User: What chemical problem does this site on the Agenet domain-containing protein from Linum tenue pose for a minibinder?

Target: MSNPSSSWIAQFNPGDRVEISPRDPGFRGSWYAGTVVRREAKNTNRYVVEYDQLYEDESGEKLLQETLDWIQLRPPPPPPEKKVQFKFEDEVEAFYSDGWWEGAIITEHSGGKFAVFLRGFEEQIVFEEKDLRLPVQWVKGKWEPRFEQVQREKEVS

Starting binder: MSLEEIFEEFREEAEESSREAVEKYIELMREAIESGDAESLREVARELEEEFIKYHRRKFYFMRRFVKRLRRFAESQ

Computed backbone of the complex, before any changes:
């Protein structure tokens, strides 16, 4: 029983923009932006990355760097090809506290705002549409929707 | 149960790297809860979450649990 897919491993270069899936408890379902600084060593699949907005400590003098496995990294997702219309119960990622966090839409508010239940915070928070995106996954170098979603432009009633 | 018991649990979970932040935010939360202003409590909670995400990442989950318990306490008042 051979698994050829186990041989595919993502490769990154110094200067590449990435999204990072942090390992710390409580960060499940989030993506934080950063930059690849370098590969840890020539024969590893681990990378030193620098976060855009997380820091080493309270001094705020240095952005956080850490060495991560390639599995925790992905390229930035591409922009959607079509305008997205969000609706009740859609799975989304919301930009909150300098990262993207998974959640589900609970209620549409007036003015193009949405109440989203963020699972990592166990809270319902209101977001503007511009701070929401469709969840996608990067599988063996290809982008695909993480959840099945059927969208049609809303008809005037 | 009591507000002070919730704060004491927060202190017990503090590590040296987060101790100053814990004491700072206990004071701010106390003031917000005593004011009876739900918006003030939400603002302080957001600031606390941002500080822990930015500077005390390893304790973020613990801090989130604490904030949740305080909100429940405030809603029961």

Advisor: The target combines an aromatic patch, including F27, Y32 and F121, with many acidic residues, among them D24, E58, D98, E122 and E123. A binder has to cover the rings while accommodating the nearby charges, and this one approaches with helices 3 and 4 and the loop between them. All structures and binding outcomes here are computed, and none has been measured.

User: What does R64K, in the binder's helix 4, do?

Advisor: Computed binding goes down sharply. Arginine packs against target F121 and hydrogen bonds to its backbone, whereas the lysine mutant has no reliable pose. Both are positive, so a flat hydrogen-bonding end group may matter more here than charge.

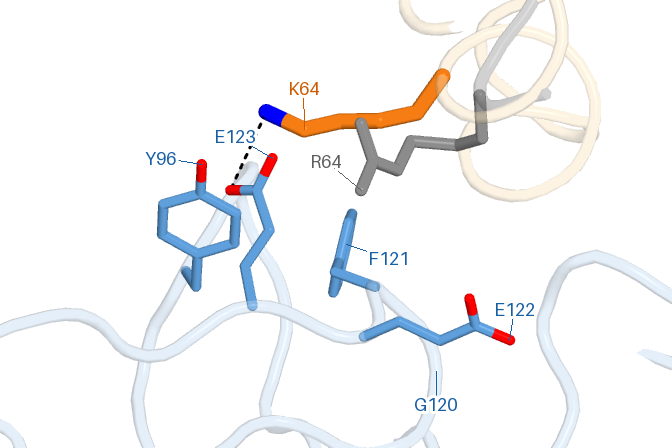
R64K near target G120 and F121, with the old side chain gray, the new one orange and target residues blue. In every panel, a dashed line is a polar contact in that particular model; the discussion ignores those that don't recur across predictions.

User: And R57Y, in the binder's loop?

Advisor: This mutant is a better predicted binder and becomes the current lead. Tyrosine gives up arginine's salt bridges to target D24 and E66 and its hydrogen bond to Y51. It still packs against D24, F27 and L64, adds P22 and E66, and hydrogen bonds to E66 and the backbone of R23 and D24. An uncharged ring may suit this partly nonpolar spot. Elsewhere, binder R46 trades a hydrogen bond to target Y96 for a salt bridge with E123, and binder R58 pairs with target E56.

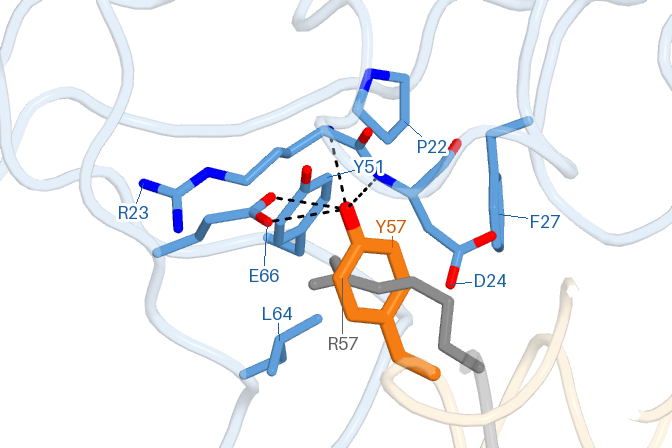
R57Y among target P22, R23, D24, F27, L64 and E66.

User: How does R58K, next along the loop, compare?

Advisor: It is a poorer predicted binder than the current lead. The salt bridge to target E56 disappears, and lysine only grazes target D24. Arginine's longer reach probably makes that pairing easier.

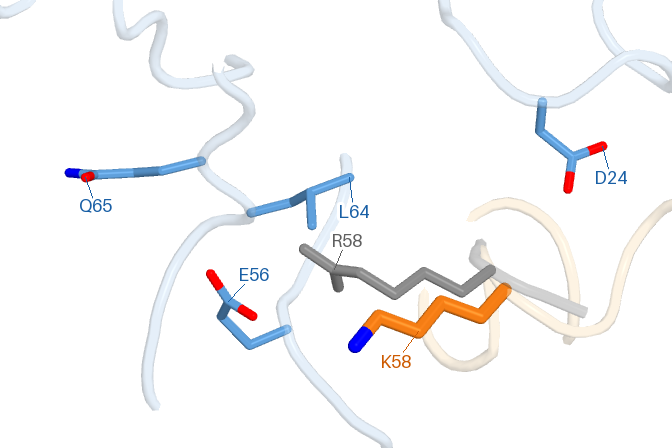
R58K with target D24 and E56.

User: What happens with Y57P?

Advisor: Computed binding goes up greatly, making this the current lead. Proline loses tyrosine's hydrogen bonds and keeps only the packing against target F27 and L64. The contacts alone do not explain the gain. Proline restricts the backbone, so it may hold the loop in a shape that fits the site.

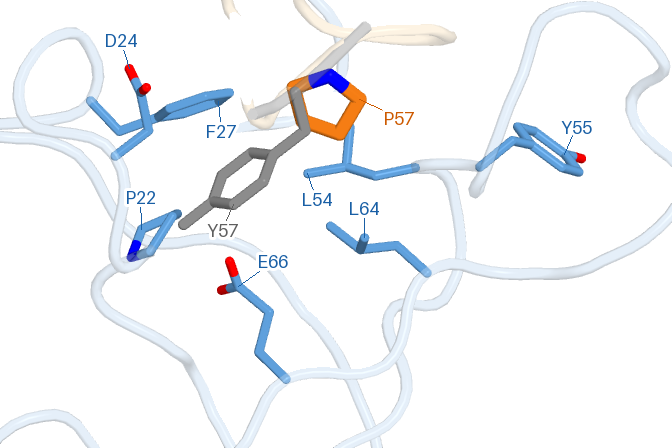
Y57P beside target D24, F27, L64 and E66.

User: What about E50H, in helix 3?

Advisor: The mutant is a much poorer predicted binder. Glutamate only brushes target Y96 and S97. Histidine packs against target G26 and F121 and hydrogen bonds to the backbone of G26 and G120, but with the binder in a different pose. Those contacts seem to come at the expense of the earlier arrangement.

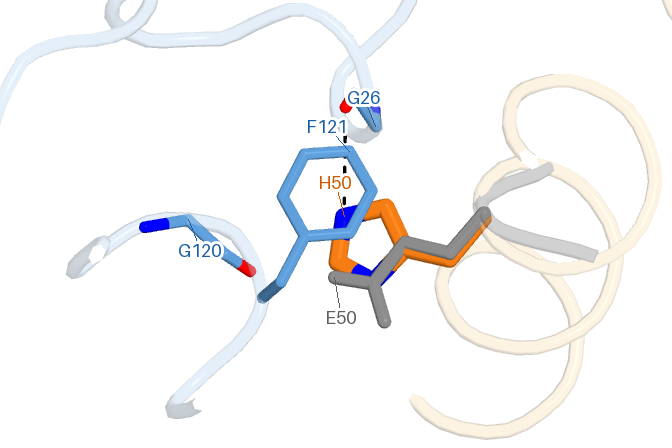
E50H near target G26, G120 and F121, with the old binder laid onto the new pose.

User: How does R64Q fare?

Advisor: Computed binding is about unchanged, so the current lead stays. In that design, arginine hydrogen bonds to the backbone of target G120 and packs against F121. Glutamine keeps the bond without the packing, while binder R42 gains packing against target E123. Unlike lysine, glutamine shares arginine's flat, hydrogen-donating end, which suggests that the charge is dispensable.

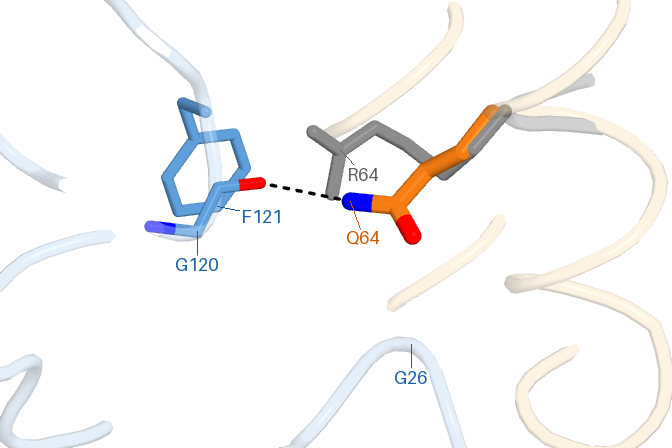
R64Q beside target G120 and F121.

User: And E20Q, over in helix 2?

Advisor: Computed binding goes down. Glutamate sits near the like charge of target E58, which glutamine scarcely contacts. Removing a repulsion might be expected to help, and the local contacts do not explain the drop. Farther off, binder R71 gains a salt bridge with target E123, while binder Y61 loses its backbone hydrogen bond to target D24.

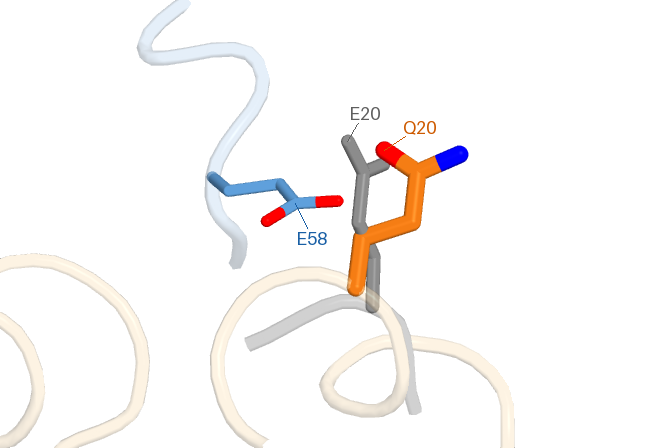
E20Q with target E58.

User: What does I53F do in helix 3?

Advisor: It makes a far poorer predicted binder. Isoleucine nestles among target F27, Y32, S97 and F121, and with phenylalanine no dependable pose emerges. The larger, rigid ring probably fits that space badly.

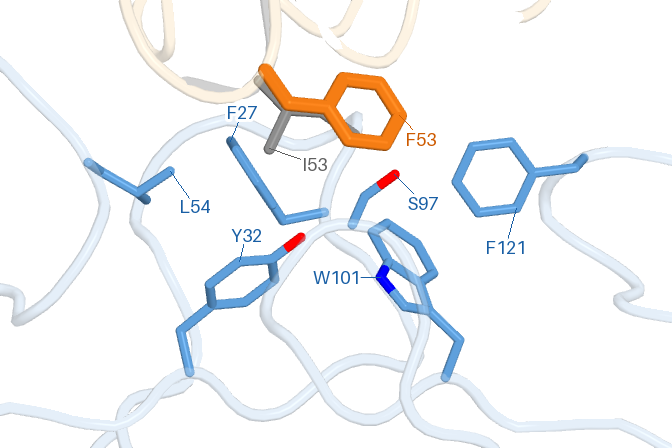
I53F among target F27, Y32, S97 and F121.

User: How about Y61F, in helix 4?

Advisor: Computed binding falls steeply. Both rings pack against target P25 and G26, but the backbone hydrogen bond to D24 goes. Binder R64 leaves target F121 and bonds to the backbone of G26, and binder R42 loses a salt bridge with target E123. Only a hydroxyl is removed, and the contacts leave unclear why its effect spreads so far.

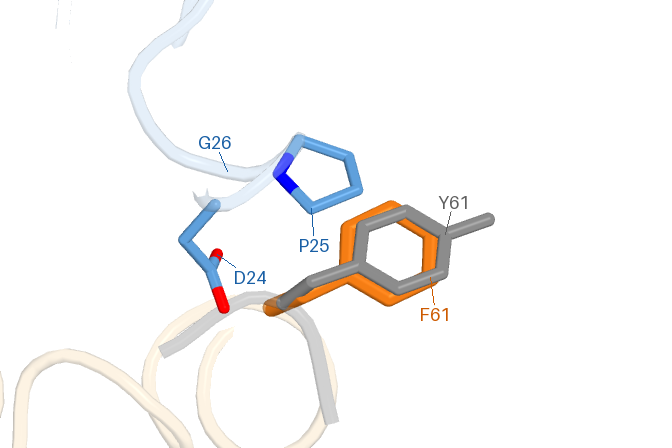
Y61F against target D24, P25 and G26.

User: What comes of F60D, in the same helix?

Advisor: This is a much poorer predicted binder. Phenylalanine lies against target G26, F27 and F121, while the aspartate mutant cannot be placed with confidence. A short, charged side chain likely loses the aromatic packing and is costly to bury on an already acidic surface.

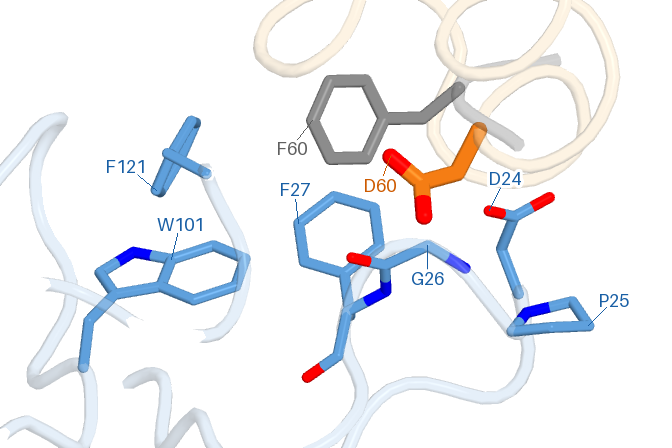
F60D near target G26, F27 and F121, with the mutant laid onto the earlier design's pose.

User: And E51N, in helix 3?

Advisor: Computed binding goes down a long way. Glutamate lies close to target E58, and asparagine makes no lasting contact with the target. Binder E20 also moves away from E58, binder R42 loses its salt bridge with target E123, and binder I53 leaves target Y32. This hints at a disturbed helix, which asparagine supports less well than glutamate.

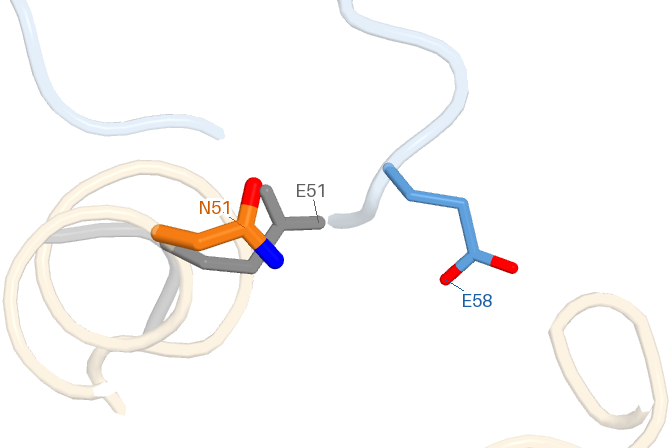
E51N with target E58.

User: Where does R46F leave things?

Advisor: With a far poorer predicted binder. Arginine's salt bridge to target E123 gives way to a glancing contact with Y96. The pose shifts, parting binder R64 from target F121 and binder E20 from target E58. The charge pair may help fix the position of helix 3.

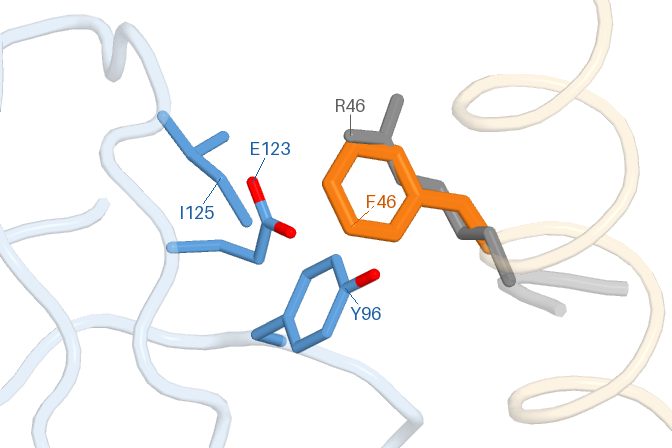
R46F near target Y96 and E123.

User: What is the effect of K54G, in that helix too?

Advisor: Computed binding drops heavily. Lysine forms a salt bridge with target D98, packs against target Y55 and shares a backbone-to-backbone hydrogen bond with it. The glycine mutant has no trustworthy pose. Glycine could in principle keep the backbone bond, but it removes the side chain and probably loosens the helix.

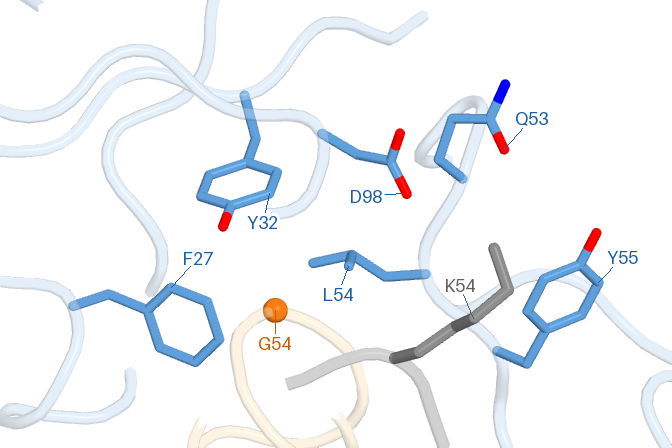
K54G near target Y55 and D98, with the mutant laid onto the earlier design's pose.

User: What about I53S?

Advisor: The mutant is a much poorer predicted binder. No convincing pose is found once isoleucine's packing against target F27, Y32, S97 and F121 is taken away. Serine is probably too small and polar to fill the space among those rings.

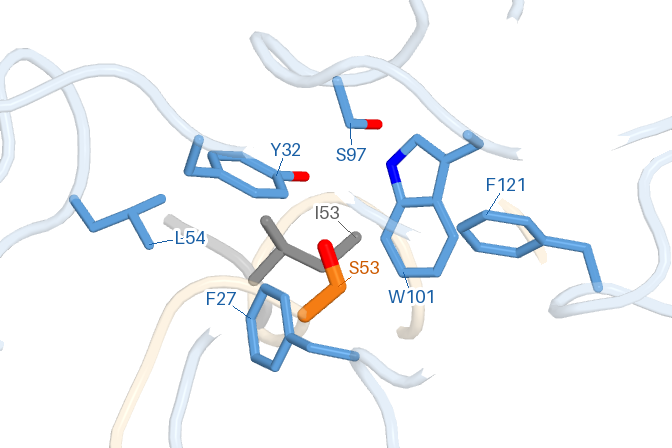
I53S among target F27, Y32, S97 and F121, with the mutant laid onto the earlier design's pose.

User: And I53W?

Advisor: Computed binding goes down by a wide margin. Tryptophan keeps target Y32, S97 and F121 and reaches W101, but loses F27. Binder R64 moves its packing from target F121 to G120, and binder E20 draws away from target E58. With larger and smaller replacements both faring poorly, the pocket appears selective for isoleucine's size and shape.

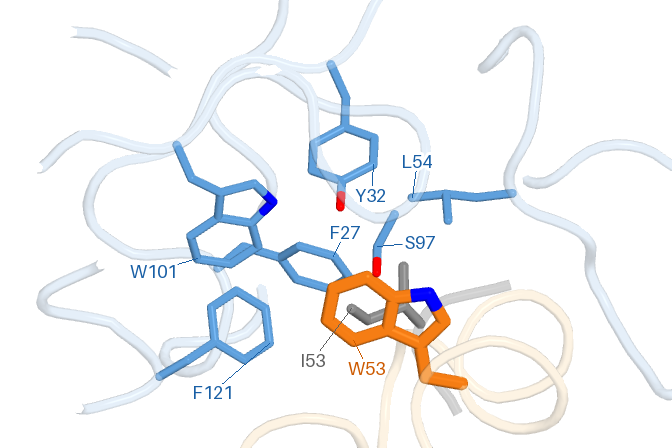
I53W among target F27, Y32, S97, W101 and F121.

User: How does E50L turn out?

Advisor: It is a far poorer predicted binder. In place of glutamate's faint contact with target Y96 and S97, leucine packs against G26, W101, G120 and F121 in a different pose. As with histidine, the new side chain may draw the binder into a less favorable arrangement.

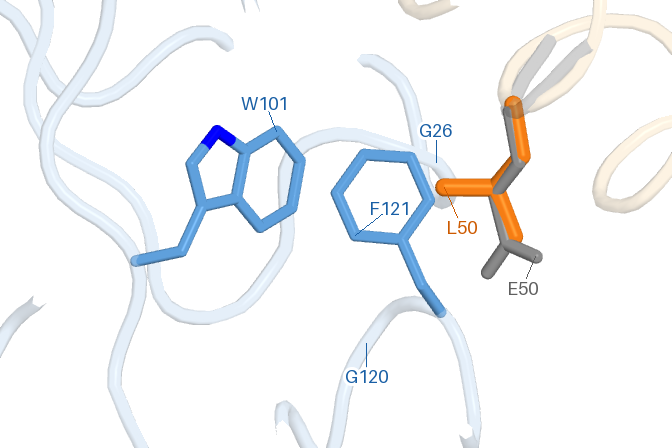
E50L near target G26, W101, G120 and F121, with the old binder laid onto the new pose.

User: Which design comes out best overall?

Advisor: The one with proline at position 57, reached through R57Y and then Y57P. It differs from the start only by R57P, is a far better predicted binder, and has a confidently modelled interface.

Final binder: MSLEEIFEEFREEAEESSREAVEKYIELMREAIESGDAESLREVARELEEEFIKYHPRKFYFMRRFVKRLRRFAESQ

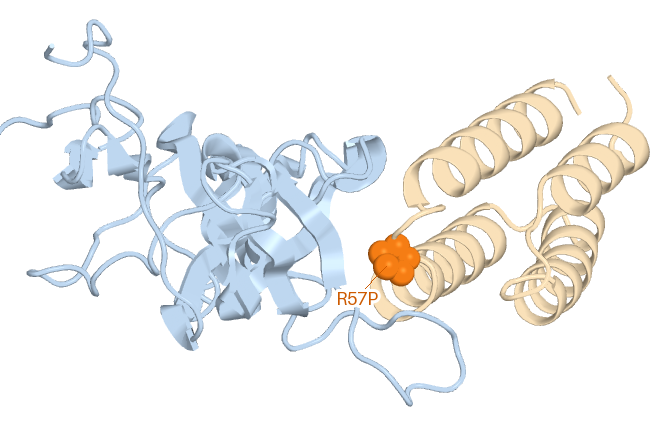
The final complex, with the target pale blue, the binder pale orange and the side chain changed by R57P as orange spheres.

User: So what does this target want from a binder?

Advisor: The predictions favor a snug nonpolar center: branched, medium-sized I53 among target F27, Y32 and F121, aromatic F60 against target F27 and F121, and tyrosine at binder position 61 over target P25 and G26. In the loop they favor compact, rigid P57 against target F27 and L64.

Around that center, they favor positive side chains that reach the target's acids: binder R46 to E123, K54 to D98 and R58 to E56. Binder position 64 accepts arginine or glutamine, each bonding to the backbone of target G120.

They argue against resizing binder I53, putting an acid at 60, or treating lysine as interchangeable with arginine at 58 or 64. They also favor keeping binder E20, E50 and E51, since neither removing an apparent repulsion nor adding contacts at those positions improves computed binding.